# Fitting a nanobody to a DNA repair methyltransferase

A binder at this site on methylated-DNA--[protein]-cysteine S-methyltransferase must cover a polar, partly acidic helical face and a more hydrophobic loop beside it. Burying polar groups costs hydration, while the loop calls for a close nonpolar fit.

Target sequence: MALTEFQQLVYEKTQEIPRGMVSTYKEIAAAIGRPKAVRAVGSALNKNPTPIAVPCHRVVRSDLSLGGFSKGVEMKKRLLESEGVIIVGNRVKARVYRF

Starting nanobody: QVQLQESGGGLVQAGGSLRLSCAASERDVYIPAMGWFRQGPGKEREFAAAIKGVRGTTYYADSVKGRFTISRDNDKNTVYLQMNSLKPDDTAVYYCAAQIFYDRDGYVDPSKYNYWGQGTQVTVSS

Computed backbone of the complex, before any changes:
């Protein structure tokens, strides 16, 4: 199945997030010109067929809580920590990458 | 894994045209960049053209600029290279390549491409 244009835009922006940083579903929605589509961004990232290549683990909620991840929250936490991101409890301690 | 299949190579007289195609087997993988590299006799592999992003920004080596046109059908993960005004110096094996890990400025560097086709021979006779 081919990716939709919306999925392609979401994955393109997600790839811009540097290793060691995070961004938010809201920031991605705004960056692709669809600021009201925050839930749809989350759905597209949950369907990501190539996680490490499209680093959906670097996308968190606006309150810096980890949110969901297709391979489980523990794996998301481990991936972020391996990139140098500090996590206390269920929250990332980092500035949000702005596009 | 992405598998790339080139087609469209062959023998053509100088001044002629060929159109190369390269299809990625996986349609559900986002591929931020696809490109063409070429290796002539006794030469190192060199960048020819690339296309990046959903909007399809194109890049060309100076040696092919104005004669070659790269395009992509994102729905099919297929890239094309229209080669016009061909010269004997264009004789090479042409390789399709795909970059699946983002690199902002790495589109000319073959080490930044993750998957490669087997190559298709283009021979331009005088």
């Amino acid at each position: 199945m081919a990716l939709t244009e919306f999925q392609q835009l979401v994955y393109e922006k997600t790839q811009e997030i540097p290793r060691g940083m995070v961004s938010t579903y809201k920031e991605i929605a705004a960056a692709i010109g669809r600021p009201k589509a925050v839930r749809a961004v989350g759905s597209a990232l949950n369907k990501n067929p190539t996680p490490i290549a499209v680093p959906c683990h670097r996308v968190v909620r606006s309150d810096l809580s980890l949110g969901g991840f297709s391979k489980g929250v523990e794996m998301k936490k481990r991936l972020l920590e391996s990139e140098g991101v500090i996590i206390v409890g269920n929250r990332v301690k980092a500035r949000v990458y702005r596009f | 894994q992405v598998q790339l299949q080139e087609s469209g190579g062959g023998l053509v007289q100088a001044g002629g045209s060929l159109r190369l195609s390269c299809a990625a087997s996986e349609r559900d993988v986002y591929i931020p960049a696809m490109g063409w590299f070429r290796q002539g006799p006794g030469k190192e592999r060199e960048f020819a053209a690339a296309i990046k992003g959903v909007r399809g920004t194109t890049y060309y080596a100076d040696s092919v600029k104005g004669r070659f046109t790269i395009s992509r059908d994102n729905d099919k993960n297929t890239v094309y290279l229209q080669m016009n005004s061909l010269k004997p110096d264009d004789t090479a094996v042409y390789y399709c390549a795909a970059q699946i890990f983002y690199d902002r400025d790495g589109y000319v560097d073959p080490s930044k491409y993750n998957y490669w086709g087997q190559g298709t021979q283009v021979t331009v006779s005088s």

Numbering is sequential along each chain, with no antibody scheme. All structures and outcomes here are computational predictions, not measurements.

Initially, the binder's Tyr30 (CDR1) lies across target Gln8, Tyr11, Glu12 and Gln15, and Val54 (CDR2) covers Gln8, Leu9 and Glu12. In CDR3, Phe101 meets the loop's Ile52 and Ala53, and Tyr102 meets Gln15 and Glu16. Every change is made in the binder, and each candidate is compared with the best so far, the working design.

## 1. Positions 32 and 101

The candidate p.Pro32Leu + p.Phe101Ile is strongly disfavored by the calculation and has no reliable pose. Pro32 only grazes target Gln15, whereas Phe101 covers Ile52 and Ala53. Losing either proline's backbone restraint or the ring's flat surface could be responsible.

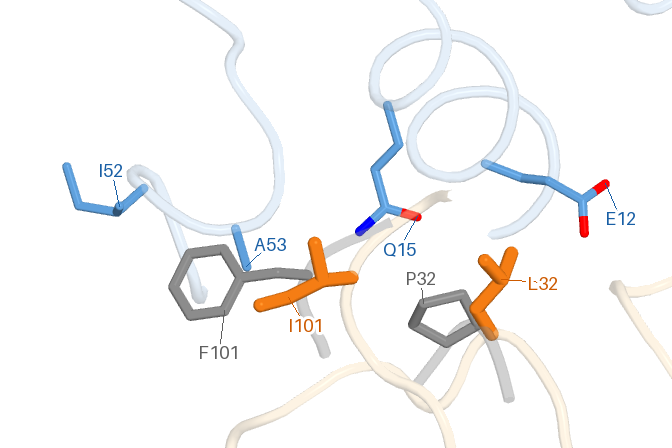
Changes p.Phe101Ile and p.Pro32Leu, with old side chains gray, new ones orange, and target Glu12, Gln15, Ile52 and Ala53 blue. Only one of the repeated predictions is pictured each time, with dashes for its possible hydrogen bonds; a bond that most other predictions lack is treated as absent in the text.

## 2. Positions 27, 53 and 102

With p.Arg27Glu + p.Gly53Arg + p.Tyr102Trp, a much weaker binder is expected. Its placement is uncertain. Arginine may crowd the spot where Gly53 skirts target Glu12, and tryptophan may fit poorly against Gln15 and Glu16. The charge also reverses near the target's N-terminus.

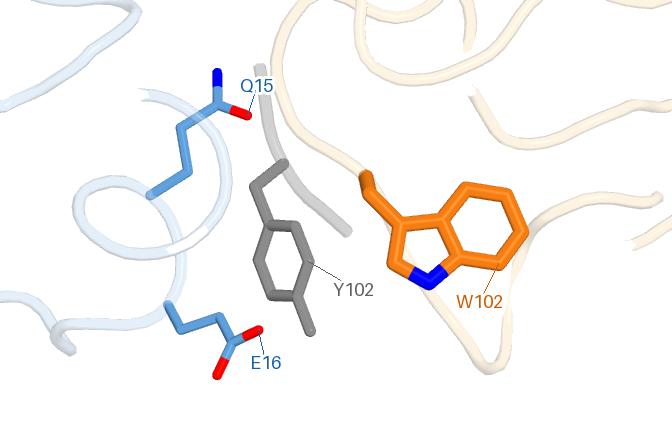
Change p.Tyr102Trp, overlaid on the earlier pose, beside target Gln15 and Glu16.

## 3. Positions 32 and 102

The pair p.Pro32Gly + p.Tyr102Phe underperforms in silico, and no dependable complex emerges. Glycine may loosen CDR1, while phenylalanine removes a hydroxyl from the ring facing the target's polar Gln15 and Glu16.

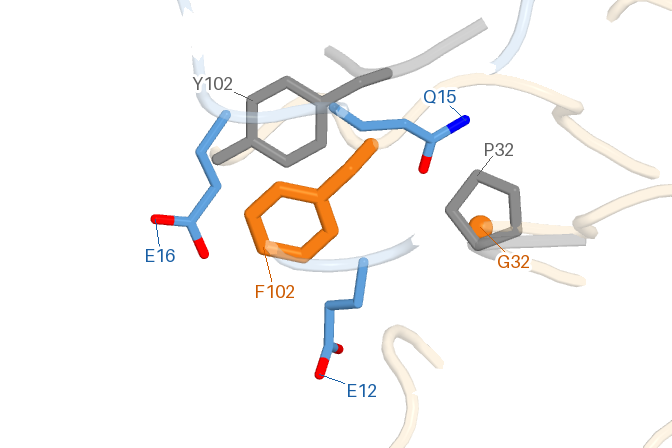
Changes p.Tyr102Phe and p.Pro32Gly, overlaid on the earlier pose, with target Glu12, Gln15 and Glu16.

## 4. Positions 54, 101 and 102

The calculation heavily disfavors p.Val54Leu + p.Phe101Gly + p.Tyr102His and cannot settle on an orientation. Three contact residues change together. Leucine may overfill valine's place on the target helix, glycine leaves no side chain for Ile52 and Ala53, and histidine offers Gln15 and Glu16 a smaller ring.

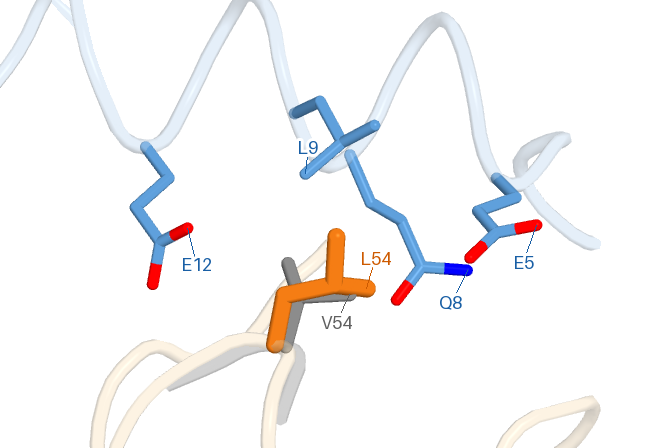
Change p.Val54Leu, overlaid on the earlier pose, with target Glu5, Gln8, Leu9 and Glu12.

## 5. Positions 28, 53 and 101

The candidate p.Asp28Trp + p.Gly53Asp + p.Phe101Arg is expected to bind far more weakly. Without a credible pose, the reasons are conjecture: Asp53 may repel target Glu12, Arg101 brings charge to a hydrophobic patch, and Trp28 adds bulk near Met1, Leu3 and Pro49.

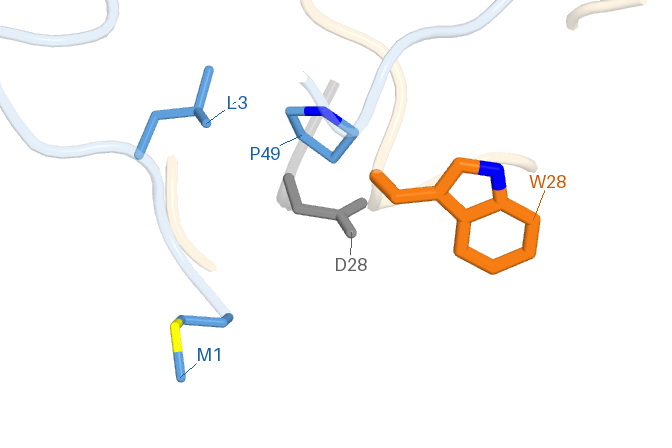
Change p.Asp28Trp near target Met1, Leu3 and Pro49.

## 6. Positions 28 and 31

The pair p.Asp28Asn + p.Ile31Leu is favored by the calculation and becomes the working design. Like the aspartate, Asn28 just brushes target Met1, Leu3 and Pro49, and position 31 still makes no stable contact. However, the binder's Pro32 now rests against Gln15. Removing a charge beside nonpolar residues may help, or CDR1 may settle differently.

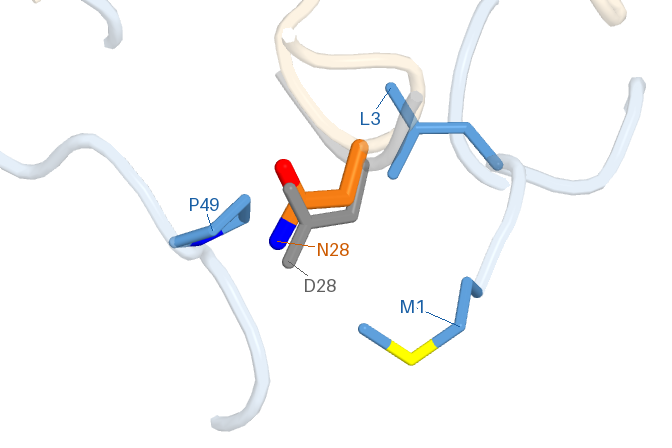
Change p.Asp28Asn near target Met1, Leu3 and Pro49.

## 7. Positions 30, 101 and 102

In silico, p.Tyr30Arg + p.Phe101Met + p.Tyr102Leu underperforms badly, with no well-defined complex. Three aromatic contacts are replaced at once. Tyr30 both spans the target helix and hydrogen-bonds to Glu12; arginine could pair with that glutamate but may not reproduce the ring's packing.

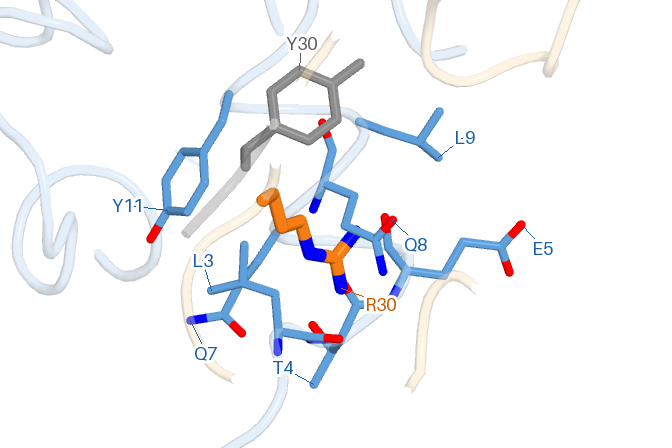
Change p.Tyr30Arg, overlaid on the earlier pose, with target residues including Leu3, Gln8 and Tyr11.

## 8. Positions 27, 28 and 32

The combination p.Arg27Pro + p.Asn28His + p.Pro32Leu is strongly disfavored by the calculation. Pro27 keeps the contact with target Ala2, His28 lies against Met1 and hydrogen-bonds to its backbone, and the binder's Tyr30 reaches Leu3. Leu32, however, only skims Glu12 and Gln15. These contacts hardly explain so large a loss; moving a proline may distort CDR1.

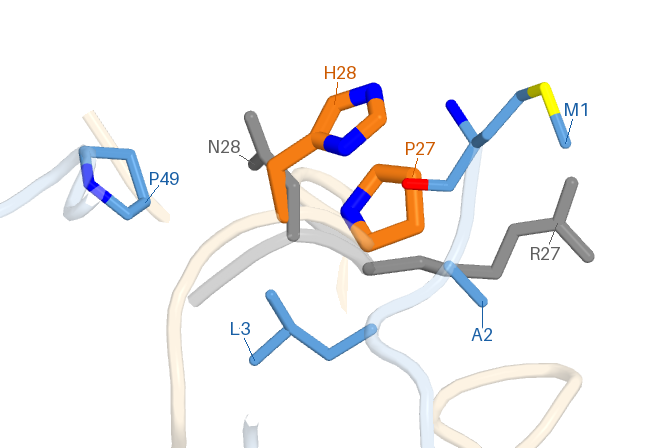
Changes p.Asn28His and p.Arg27Pro with target Met1, Ala2, Leu3 and Pro49.

## 9. Positions 31, 33 and 102

With p.Leu31Tyr + p.Ala33Thr + p.Tyr102Arg, a stronger binder is expected, and this becomes the working design. Arg102 retains tyrosine's contacts with target Gln15 and Glu16, and its positive charge plausibly suits the glutamate. Positions 31 and 33 still lack steady contacts.

Elsewhere, the binder's Asn28 settles onto target Pro49, and framework residues Asp75 and Lys76 meet Ala2 and Gln8, respectively, while Pro32 eases away from Gln15. No single change can be credited.

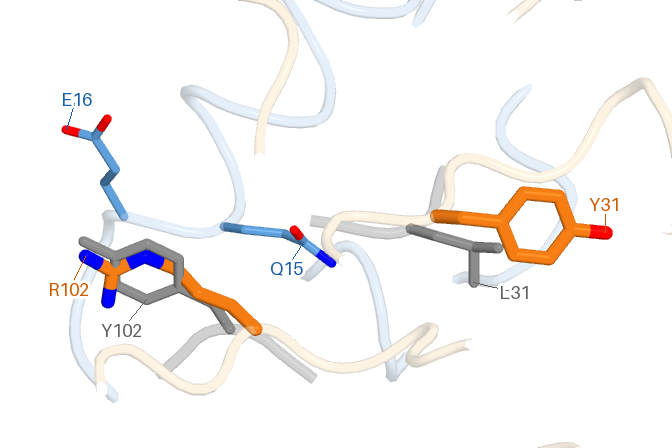
Changes p.Tyr102Arg and p.Leu31Tyr with target Gln15 and Glu16.

## 10. Positions 30, 32 and 100

The candidate p.Tyr30Thr + p.Pro32Leu + p.Ile100Lys underperforms severely in silico and cannot be placed with confidence. Threonine is probably too short to span the helix as Tyr30 does. Ile100 touches target Ala53 and hydrogen-bonds to Gln15 through its backbone; lysine could keep that bond but puts charge near the alanine.

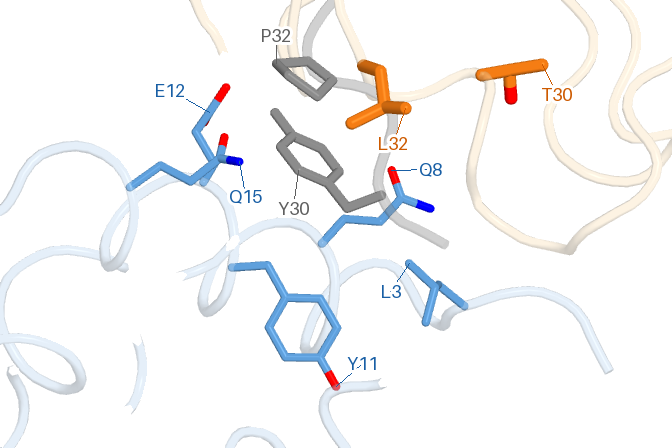
Changes p.Tyr30Thr and p.Pro32Leu, overlaid on the earlier pose, with target Leu3, Gln8, Tyr11, Glu12 and Gln15.

## 11. Positions 27, 30 and 101

Much weaker binding is predicted for p.Arg27Met + p.Tyr30Pro + p.Phe101Ser, whose pose is unresolved. Methionine might preserve the contact with target Ala2, but proline cannot supply tyrosine's hydrogen bond to Glu12, and serine offers Ile52 and Ala53 little nonpolar surface.

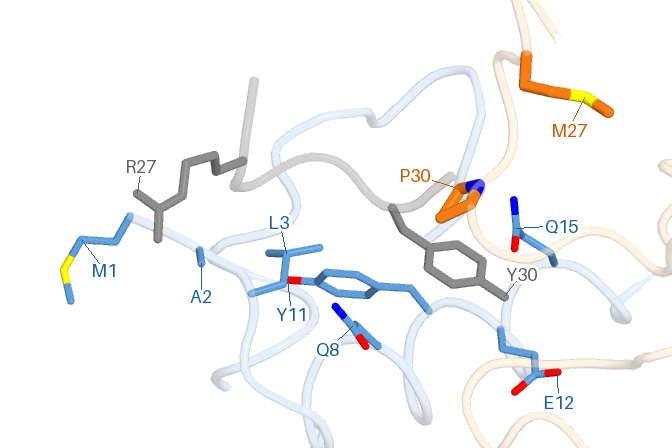
Changes p.Tyr30Pro and p.Arg27Met with target residues including Ala2, Gln8, Tyr11, Glu12 and Gln15.

## 12. Positions 28, 101 and 102

The calculation sharply disfavors p.Asn28Ser + p.Phe101Leu + p.Arg102Ile. Each new side chain covers less of the target. Ser28 only grazes Pro49, Met1 and Leu3; Leu101 keeps Ala53 but loses Ile52; and Ile102 keeps Gln15 but loses Glu16. Reach therefore seems to matter, and hydrophobicity alone may not suffice at 101.

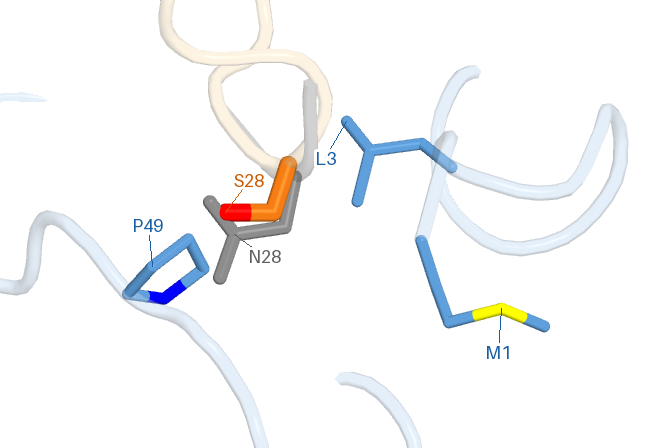
Change p.Asn28Ser near target Met1, Leu3 and Pro49.

## 13. Positions 27, 32 and 53

The candidate p.Arg27Tyr + p.Pro32Gln + p.Gly53Pro falls far behind in silico, with no trustworthy pose. The original residues touch target Ala2 and graze Gln15 and Glu12, so little direct contact is at stake. Removing a proline from CDR1 and placing one in CDR2 may instead reshape both loops.

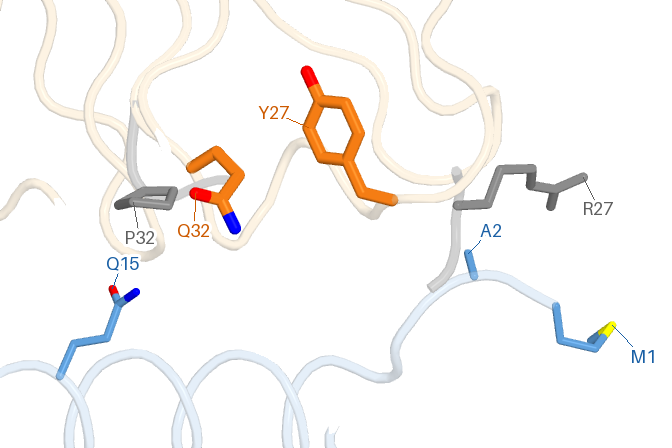
Changes p.Arg27Tyr and p.Pro32Gln, overlaid on the earlier pose, with target Met1, Ala2 and Gln15.

## 14. Positions 30, 32 and 100

With p.Tyr30Phe + p.Pro32Ile + p.Ile100Asn, a far weaker binder is expected. Its orientation is doubtful. Phenylalanine keeps the ring but lacks the hydroxyl that presumably bonds to target Glu12. Pro32 and the nonpolar side chain against Ala53 also go, so the hydroxyl's contribution is not isolated.

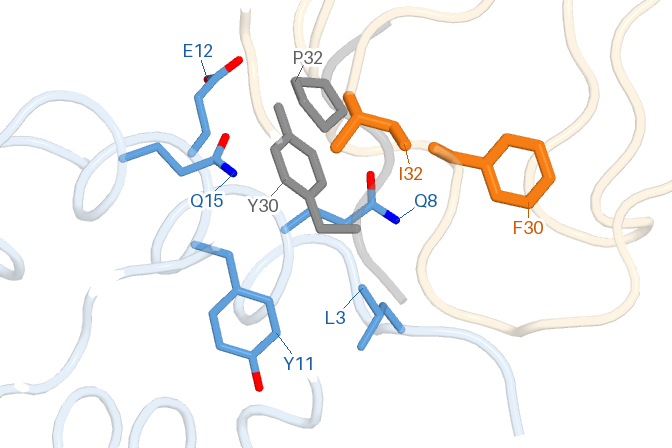
Changes p.Tyr30Phe and p.Pro32Ile, overlaid on the earlier pose, with target Leu3, Gln8, Tyr11, Glu12 and Gln15.

## 15. Positions 29, 33 and 103

The combination p.Val29Trp + p.Thr33Ala + p.Asp103Ser outperforms the working design in silico and replaces it. Val29 touches only target Thr50, whereas Trp29 also covers Pro49, and indole rings generally pack well against proline. Position 33 reverts to alanine. Neither it nor 103 makes a lasting contact, although losing a negative charge near this acidic face could also contribute.

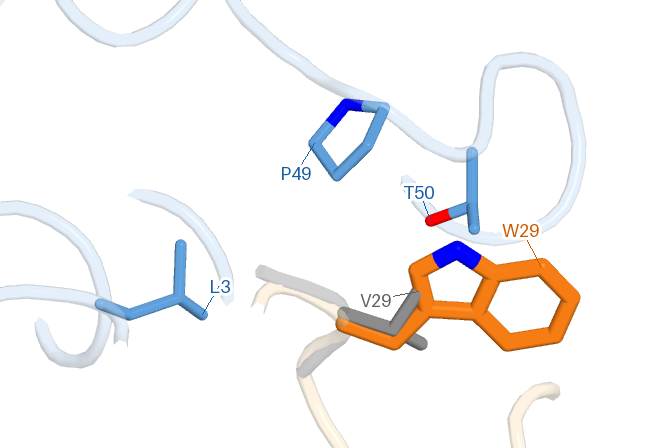
Change p.Val29Trp with target Leu3, Pro49 and Thr50.

## 16. Positions 53, 54 and 102

The candidate p.Gly53Asn + p.Val54Glu + p.Arg102Asn is strongly disfavored by the calculation and finds no convincing pose. Glu54 would bring a negative charge to target Leu9 and Glu12, Asn102 gives up the positive charge beside Glu16, and Asn53 may crowd CDR2.

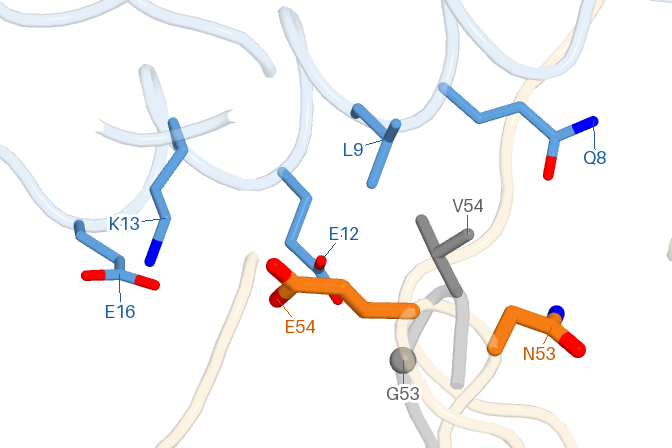
Changes p.Val54Glu and p.Gly53Asn, overlaid on the earlier pose, with target Gln8, Leu9, Glu12, Lys13 and Glu16.

## What the site asks of a binder

Candidate 15 is the best overall. It carries p.Asp28Asn + p.Val29Trp + p.Ile31Tyr + p.Tyr102Arg + p.Asp103Ser, has a confidently modelled interface, and is expected to bind much more strongly than the starting nanobody.

Final nanobody: QVQLQESGGGLVQAGGSLRLSCAASERNWYYPAMGWFRQGPGKEREFAAAIKGVRGTTYYADSVKGRFTISRDNDKNTVYLQMNSLKPDDTAVYYCAAQIFRSRDGYVDPSKYNYWGQGTQVTVSS

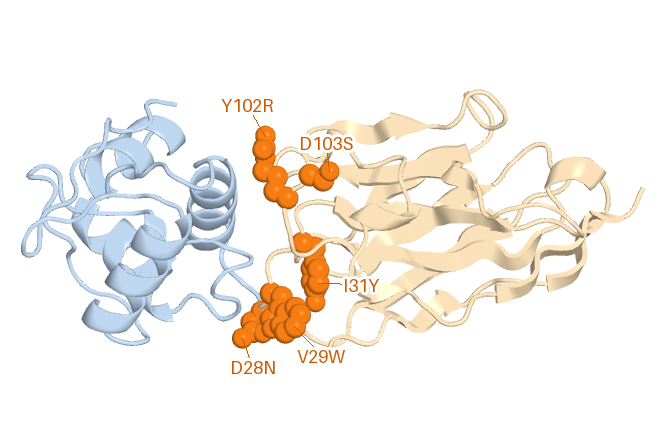
The final complex, with the target pale blue, the binder pale orange, and side chains that differ from the start as orange spheres.

Along the target helix, the predictions favor tyrosine at binder position 30 and compact, nonpolar valine at 54, which hydrogen-bond to Glu12, the valine through its backbone. At 102 they favor a long, polar side chain that reaches both Gln15 and Glu16, with arginine in the best design. Against the target loop, they favor tryptophan at 29 for Pro49 and Thr50, phenylalanine at 101 for Ile52 and Ala53, and isoleucine at 100, whose backbone bonds to Gln15. The binder's Asp75 and Lys76 add framework contacts.

Because changes always come in groups, these preferences remain inferences. The predictions argue against replacing Tyr30 or Phe101, placing acidic residues near target Glu12, and disturbing the binder's Pro32 or Gly53, which contribute little contact but may preserve the shapes of their loops.